# Fitting a minibinder to LolB

An arginine on a loop marks one edge of a binding site on LolB, a bacterial outer-membrane lipoprotein. Beside it run strands rich in glycine, serine and basic residues. Here a script alters a 70-residue minibinder, making each variant from the incumbent, the best design so far. However believable they seem, the structures and binding effects are computed, not measured.

Target sequence: MSQNLRAAWALAAGLLLAGCSALPTRTPAPVAAATPDAAAQQVEAARVQWLQAHPDWAFQGRVAISNGRNGGSGRIDWKQQHRQYEVQLSAPVTRQSWRLTGDSHSEAGRLEGMEGGPREGENAEQLLLEATGWEIPVNLLPQWVRGQVASDTEAPEHVDYDAQGRPRTLRQMGWDIDFQEWYPPSDGQPALPRRIEARNGGAKVRLLVDHWDIPAQ

Starting binder: GPMTPEEQEAAFQRVMAQLEQWAADQKAAGRDPAHMEIYDRFWELMEENGPRDISDEQFYRFLVLQPRLL

Folding the sequences together gives this model.
């Protein structure tokens, strides 16, 4: 472009940016990977410490699961009381729902909602998969879902960070996790994930957290 | 400012129509979209053109549509 077109484009771009700046922003763009500076690393360390001090929490959200071409979509409600979890999954169109309970430091679990009554098993993830076809990493998700590398298992094979020092992507225990959107800090609560994607081979999970409920201490 | 409820519903209906058209275009090109492709496209359209949030009832309408587009 000629210099006159660049100047006109710059003024037009400036007006567009000023117009865009004056309007409320829509849903934030997905977070890009970056190299955080020392100040961002300190903020992230404080976020992690805050989460460790708040082991009781819940969220409500929407989930899509697949393994190949087909899959399921629905709602997820998670309640964590320290190491104990209760997860409700529902597929409202087919009127199916399941409740999985377990302990984050055990692979065992109990699943309700199937024909034939409740089932218990040595592997909660496998129990859920066999009953529903939904492959969800429920043992490590309590830490991943809050934007943390899981600490009670092998170190991650790879972690990338965003500019705020938070995980952007990680690979741990065979899962690739993407933290695509975050709620900003609010009401004494730090940043928390809004949109997470998880993959393990052909298995895929998309999680959209509608609401975090973390009681004050 | 935030959308009115009427504006939110209209934006949601446009997203649903765009998703249906996208799926029809995929099939006309010889591709049957997979479950997760439809889910991802829905949220992509929501981000571009949709309301900031959707209601439980709107999400239910998407869930009814999704398997019909396979």
């Amino acid at each position: 472009m000629s210099q006159n077109l660049r100047a006109a484009w710059a003024l037009a771009a400036g007006l567009l940016l000023a117009g865009c700046s004056a309007l409320p922003t829509r849903t934030p763009a997905p977070v890009a990977a970056a190299t955080p500076d020392a100040a961002a690393q300190q903020v992230e360390a404080a976020r992690v410490q805050w989460l460790q001090a708040h082991p009781d929490w819940a969220f409500q959200g929407r989930v899509a699961i697949s393994n190949g071409r087909n899959g399921g979509s629905g709602r997820i409600d998670w309640k964590q009381q320290h190491r104990q979890y209760e997860v409700q999954l529902s597929a409202p169109v087919t009127r199916q729902s399941w409740r999985l309970t377990g302990d984050s430091h055990s692979e065992a679990g109990r699943l309700e909602g199937m024909e034939g009554g409740p089932r218990e098993g040595e592997n909660a993830e496998q129990l859920l998969l066999e009953a529903t076809g939904w492959e969800i990493p429920v043992n490590l998700l309590p830490q991943w879902v809050r934007g943390q590398v899981a600490s009670d298992t092998e170190a991650p094979e790879h972690v990338d960070y965003d500019a705020q020092g938070r995980p952007r992507t990680l690979r741990q225990m065979g899962w690739d996790i993407d933290f695509q959107e975050w709620y900003p800090p609010s009401d004494g609560q730090p940043a928390l994930p809004r949109r997470i994607e998880a993959r393990n081979g052909g298995a895929k999970v998309r999680l959209l957290v509608d609401h975090w409920d973390i009681p004050a201490q | 400012g935030p959308m009115t409820p009427e504006e939110q519903e209209a934006a949601f209906q446009r997203v649903m129509a765009q998703l249906e058209q996208w799926a029809a275009d995929q099939k006309a090109a010889g591709r049957d979209p997979a479950h997760m492709e439809i889910y991802d496209r829905f949220w992509e359209l929501m981000e571009e053109n949709g309301p900031r949030d959707i209601s439980d009832e709107q999400f239910y309408r998407f869930l009814v549509l999704q398997p019909r587009l396979l």

Target residues are marked "LolB"; all other residues, and all changes, belong to the binder.

## The strands and their neighbouring loops

Q: What do p.Met3Leu, p.Asp32Asn and p.Phe59Gly do together? Met3 has no lasting contact, the loop backbone at Asp32 hydrogen-bonds to LolB Arg69, and Phe59 in helix 3 rests on LolB Arg62 and Gly74.

A: Computed binding goes down sharply, and no reliable pose emerges. Losing the phenyl ring may contribute, though the changes are not separated.

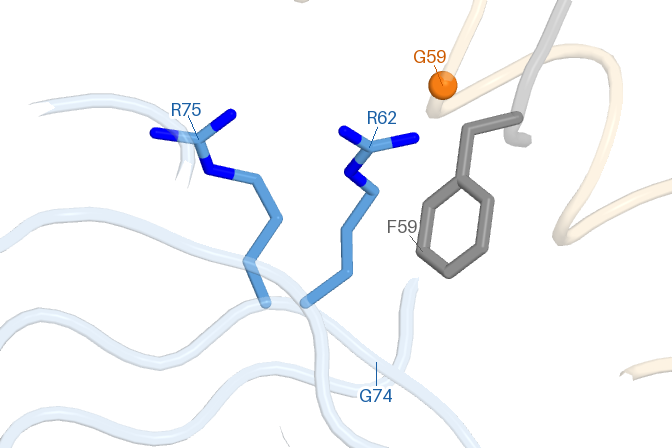
Change p.Phe59Gly, old side chain gray and new orange, with LolB Arg62, Gly74 and Arg75 in blue. Throughout, dashed lines are the polar contacts of just the one model drawn; the text goes by what most predictions agree on, which may be fewer bonds.

Q: Loop residue Arg52 grazes LolB Thr27, while Leu63 in helix 3 lies against LolB Ser73 and Pro92. How do p.Arg52Ser and p.Leu63Asn fare?

A: The variant scores far below the incumbent and cannot be placed with confidence. Polar asparagine may suit the proline surface poorly.

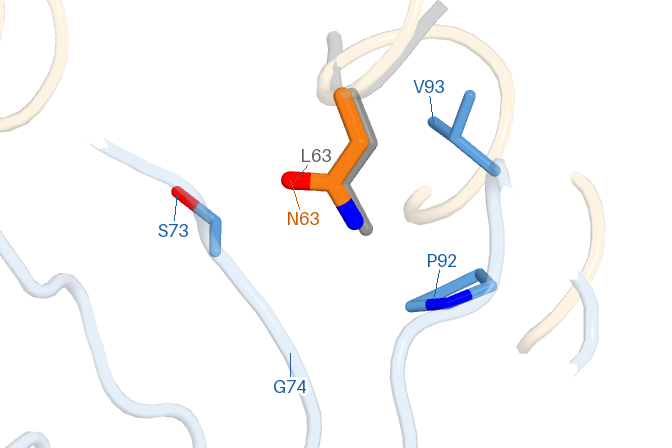
Change p.Leu63Asn beside LolB Ser73, Pro92 and Val93.

Q: What about p.Met3Trp, p.His35Val and p.Leu63Phe? His35, in helix 2, covers LolB Asn70, Gly71 and Gly72, hydrogen-bonds to LolB Gly72 and Ser73, and pairs backbones with LolB Arg69. Met3 and Leu63 sit as before.

A: A much weaker binder is expected, with no dependable pose. Short, branched valine may cover the glycines badly, or phenylalanine may crowd position 63.

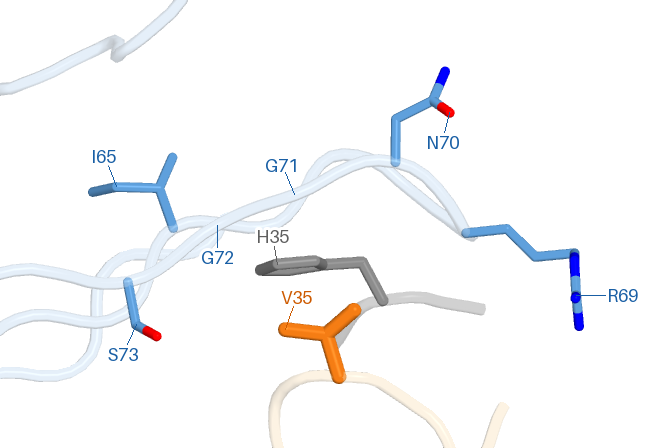
Change p.His35Val beside LolB Arg69 through Ser73.

Q: Suppose the same histidine undergoes p.His35Phe, with p.Lys27Arg at a helix 1 position lacking steady contact?

A: The pair is predicted to strengthen binding, and both changes are kept. The pose shifts. Phe35 retains the backbone bond and lies across LolB Asn70 through Ser73, while Arg27 nears the similarly charged LolB Arg69. Glycines leave their backbone exposed, so a flat, nonpolar ring plausibly fits, although neither change is tested alone.

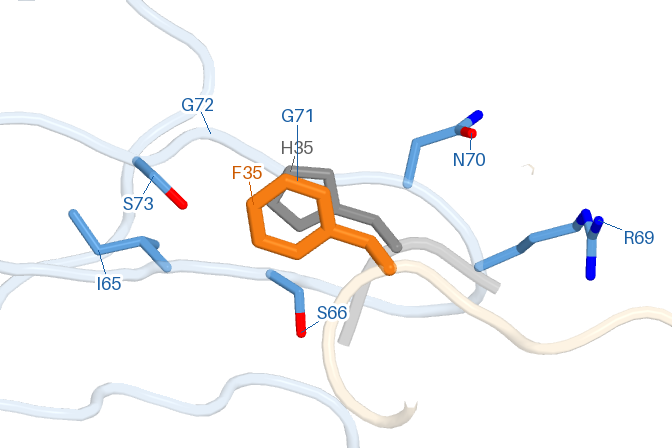
Change p.His35Phe beside LolB Arg69 through Ser73.

Q: Does p.Gln13Leu matter, at another helix 1 position without a regular partner?

A: It scores about level with the incumbent and is not kept. Leucine also stays clear of LolB, which probably explains the tie.

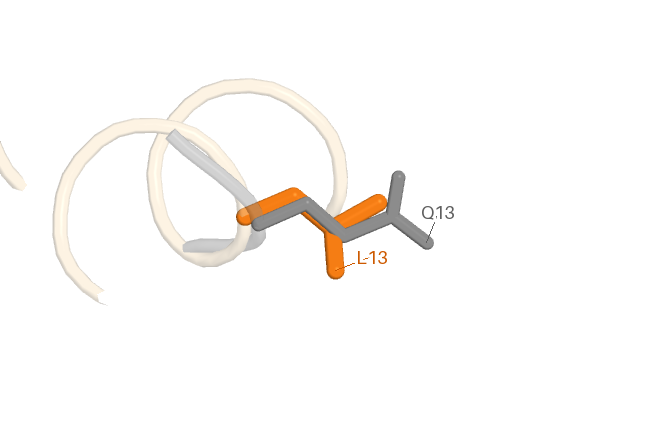
Change p.Gln13Leu, with no LolB residue near enough to draw.

## The basic patch and the binder's tail

Q: Asp40 in helix 2 forms a salt bridge with LolB Arg206, Phe59 meets LolB Arg62 and Gly74, and terminal Leu70 brushes LolB Arg69 and Asn70. What follows from p.Asp40Tyr, p.Phe59Tyr and p.Leu70Tyr?

A: Computed binding goes far down, leaving the pose uncertain. Removing the acid or adding a hydroxyl at position 59 could be responsible.

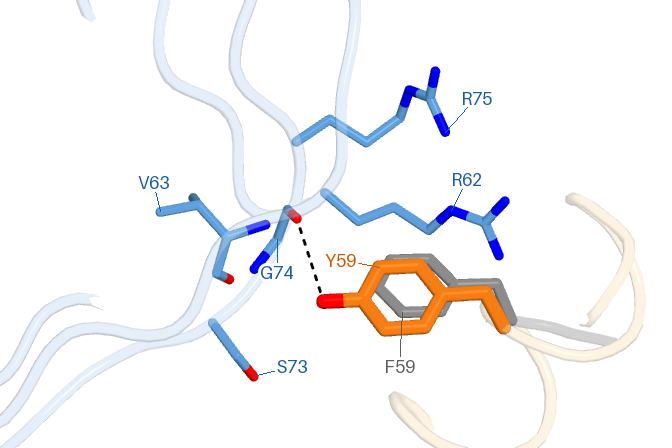
Change p.Phe59Tyr beside LolB Arg62, Gly74 and Arg75.

Q: And p.Ile54Met, p.Tyr60Asp and p.Leu70Gln? The loop backbone at Ile54 bonds to LolB Arg62, Tyr60 in helix 3 covers LolB Pro92 and Val93, and Leu70 still skims the arginine loop.

A: These are predicted to weaken binding greatly, and no trustworthy pose results. A carboxylate facing two nonpolar residues is a likely cost.

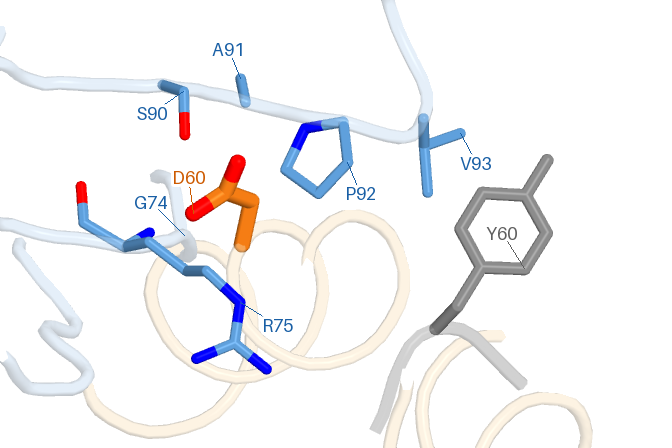
Change p.Tyr60Asp, overlaid on the earlier pose, near LolB Pro92 and Val93.

Q: With Ile54 and Leu70 placed as before, what comes of p.Ile54Val, p.Gln66Leu and p.Leu70Gln? Gln66, in helix 3, hydrogen-bonds to LolB Ser73.

A: This variant scores above the incumbent and replaces it. Gln70 hydrogen-bonds to the backbone of LolB Arg69, Val54 only grazes LolB Arg62, Leu66 has no steady partner, and Phe35 leaves LolB Ser73. The tail's new bond may outweigh these losses, but its share is unknown.

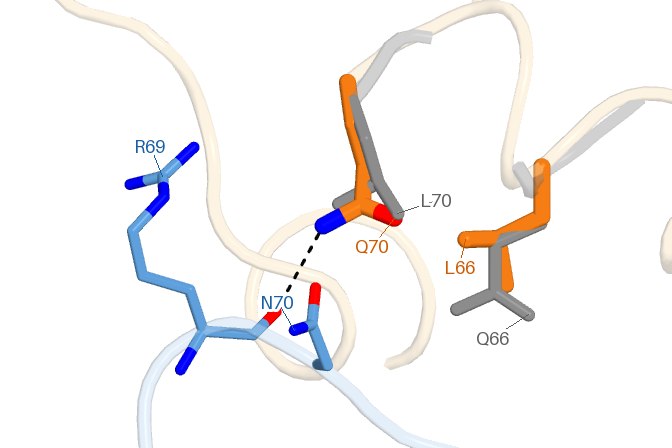
Changes p.Leu70Gln and p.Gln66Leu with LolB Arg69 and Asn70, the old binder overlaid on the new pose.

Q: In helix 2, Tyr39 leans on LolB Ala64 and Arg206, and Glu47 sits near another acid, LolB Glu181. How do p.Tyr39Val and p.Glu47Val perform?

A: The variant is expected to be a far weaker binder, and its placement is unresolved. Lost aromatic packing and valine's poor helix propensity may overwhelm any relief from repulsion.

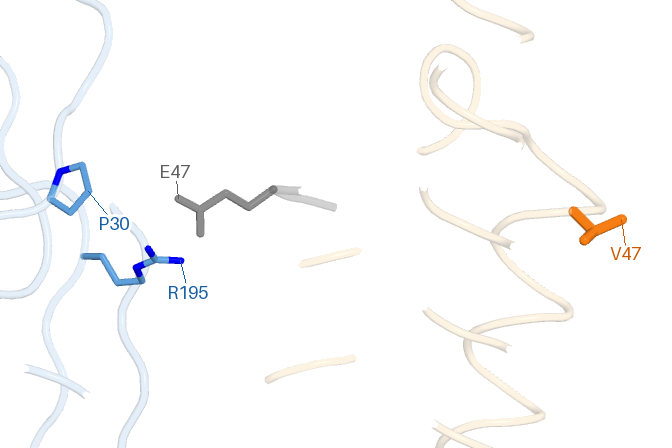
Change p.Glu47Val, overlaid on the earlier pose, near LolB Pro30 and Arg195.

## The aromatic contacts and the arginine loop

Q: What happens with p.Phe35Tyr, p.Asp40Met and p.Asp56Glu? Phe35 covers LolB Asn70 through Gly72, Asp40 pairs with LolB Arg206, and Asp56 in helix 3 pairs with LolB Arg75.

A: Computed binding goes down steeply. Tyr35 adds hydrogen bonds to LolB Ser73 and Glu56 keeps its salt bridge, but Met40 hardly reaches LolB Arg206. That lost charge pair is one suspect.

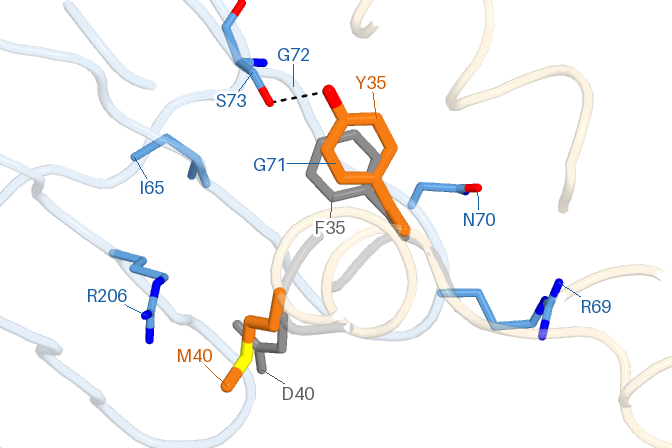
Changes p.Phe35Tyr and p.Asp40Met with LolB Arg69 through Ser73 and Arg206.

Q: How about p.Phe35Arg, p.Arg52Phe and p.Tyr60Phe? Phe35 lies on the glycines, Arg52 now lacks a steady contact, and Tyr60 meets LolB Pro92 and Val93.

A: The combination scores far below the incumbent, without a credible pose. Arg35 would bring positive charge toward LolB Arg69, which may be unfavorable.

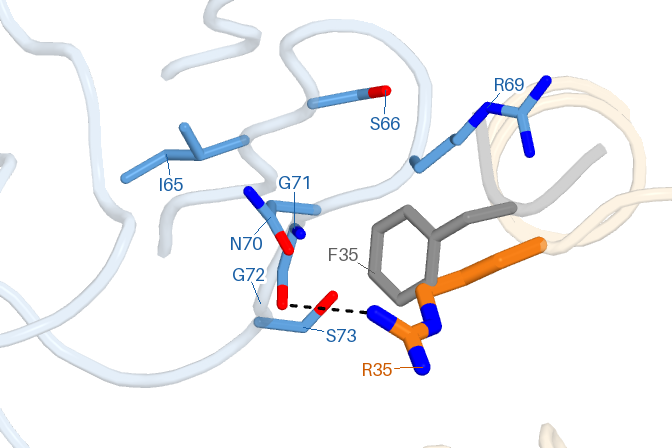
Change p.Phe35Arg beside LolB Arg69 through Ser73.

Q: Asp32 bonds to LolB Arg69 through its backbone. What does p.Asp32Glu do?

A: Computed binding is essentially unchanged, so Asp32 stays. The bond persists, presumably because it needs no particular side chain. Elsewhere, Asp53 pairs with LolB Arg62 but approaches the acidic LolB Asp210.

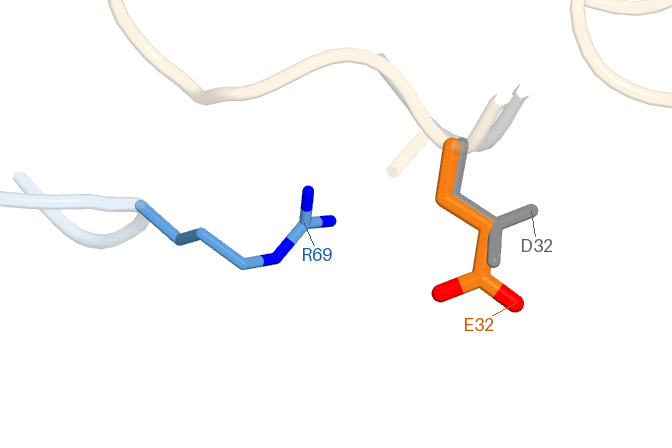
Change p.Asp32Glu beside LolB Arg69.

Q: Phe59 currently rests on LolB Arg62. What is the effect of p.Phe59Leu?

A: This single change is predicted to weaken binding severely. Leu59 merely brushes LolB Arg75, and the pose shifts: Leu63 and Val64 meet LolB Val93, while residues 33 to 35 lose their hold on LolB Arg69. The phenyl ring seems to help seat the whole binder.

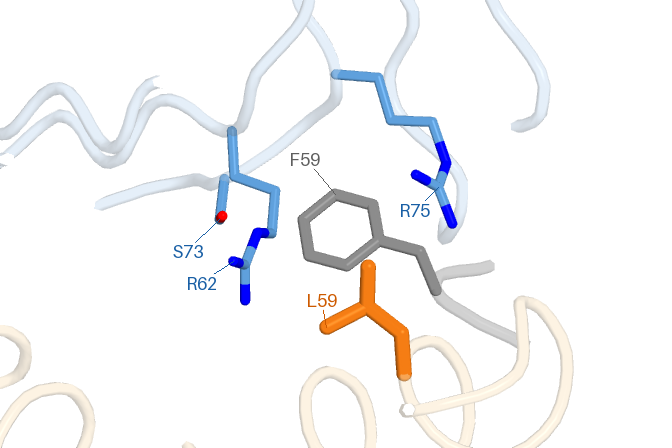
Change p.Phe59Leu beside LolB Arg62, Ser73 and Arg75.

Q: What of p.Asp32Phe and p.Tyr60Trp, at the positions touching LolB Arg69 and LolB Pro92 and Val93, respectively?

A: A weaker binder is expected. Both new residues keep those contacts, which therefore leave the decline unexplained.

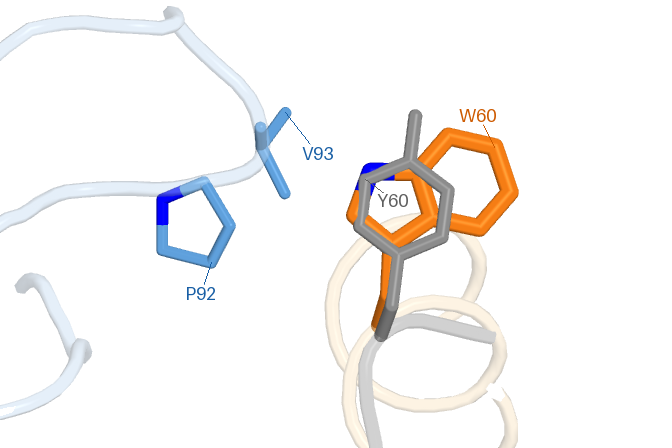
Change p.Tyr60Trp beside LolB Pro92 and Val93.

## Helix 3 and the salt bridges

Q: Pro67, in helix 3, has no consistent target contact. How does p.Pro67Ala fare?

A: Computed binding goes up, and the change is kept. Ala67 only grazes LolB Val93, but Asp32 and Asp53 gain salt bridges to LolB Arg69 and Arg62, respectively, while Trp43 leaves the latter. Alanine restores a backbone NH and may steady the helix, suggesting an indirect benefit.

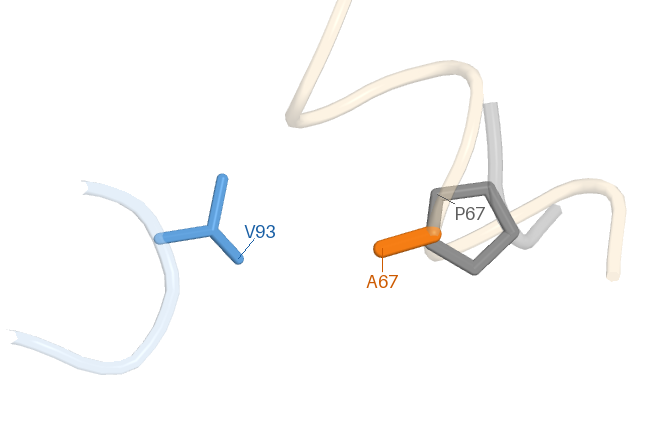
Change p.Pro67Ala beside LolB Val93.

Q: What results from p.Gln26Glu, p.Asp40Glu and p.Leu66Gln? Asp40 pairs with LolB Arg206, whereas Gln26 in helix 1 and Leu66 have no steady partners.

A: The variant scores far below the incumbent. Glu40 bridges LolB Lys204 and Arg206, and Gln66 regains LolB Ser73. However, Glu40 nears LolB Glu197, and Pro33 loses its backbone bond to LolB Arg69, either of which might offset the gains.

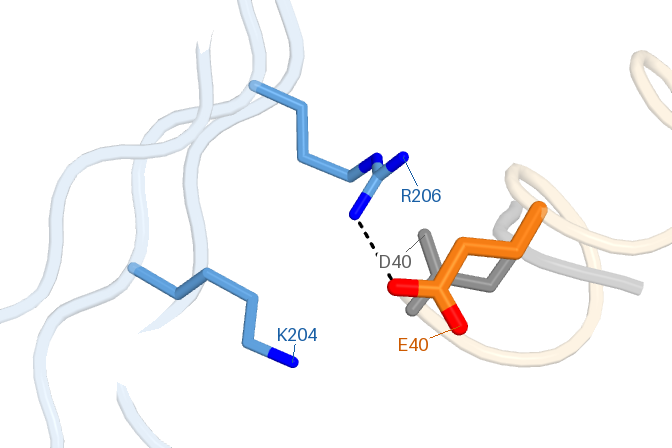
Change p.Asp40Glu beside LolB Lys204 and Arg206.

Q: Phe35 covers the glycines, loop residue Asp53 pairs with LolB Arg62, and Asp56 with LolB Arg75. What do p.Phe35Tyr, p.Asp53Ala and p.Asp56Asn bring?

A: Together they are predicted to weaken binding. Tyr35 hydrogen-bonds to LolB Ser73 and Asn56 to both arginines, while Ala53 loses contact. Neutral bonds may not repay the missing salt bridges, and tyrosine itself may be a burden.

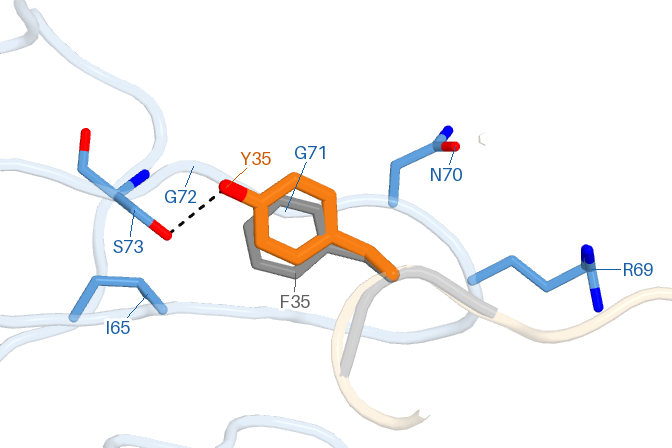
Change p.Phe35Tyr with LolB Arg69 through Ser73, the old binder overlaid on the new pose.

## The whole interface

The best design carries p.Lys27Arg, p.His35Phe, p.Ile54Val, p.Gln66Leu, p.Pro67Ala and p.Leu70Gln. It scores far above the start, with a confidently modelled interface.

Final binder: GPMTPEEQEAAFQRVMAQLEQWAADQRAAGRDPAFMEIYDRFWELMEENGPRDVSDEQFYRFLVLLARLQ

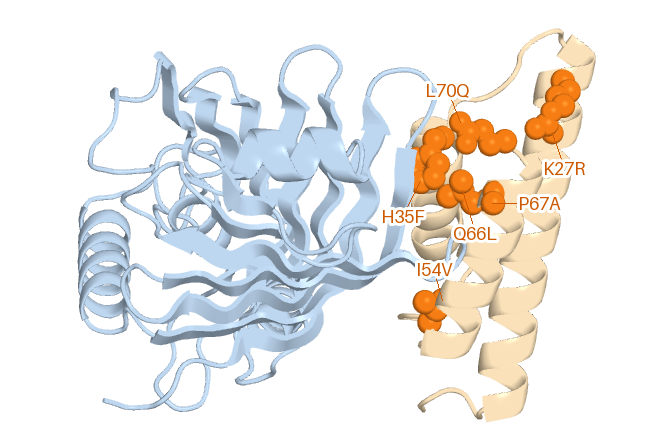
The final complex, with LolB pale blue, the binder pale orange and side chains differing from the start as orange spheres.

The predictions favor a binder that holds LolB Arg69 with residues 32 to 35 and Gln70, and lays phenylalanine at 35 across the neighbouring glycines. They favor another phenylalanine at 59, against LolB Arg62 and Gly74, and alanine over proline at 67; single changes support both choices. Met36, never varied, and Tyr39 cover the strands around LolB Ala64, while Tyr60 and Leu63 offer aromatic and aliphatic surface to LolB Pro92. Aspartates at 32, 40, 53 and 56 answer the target's arginines.

The predictions argue against shrinking the aromatic residues, neutralizing those acids, or placing polar side chains on the proline patch, though most of that evidence comes from combined changes. Extra hydrogen bonds and salt bridges do not guarantee stronger predicted binding.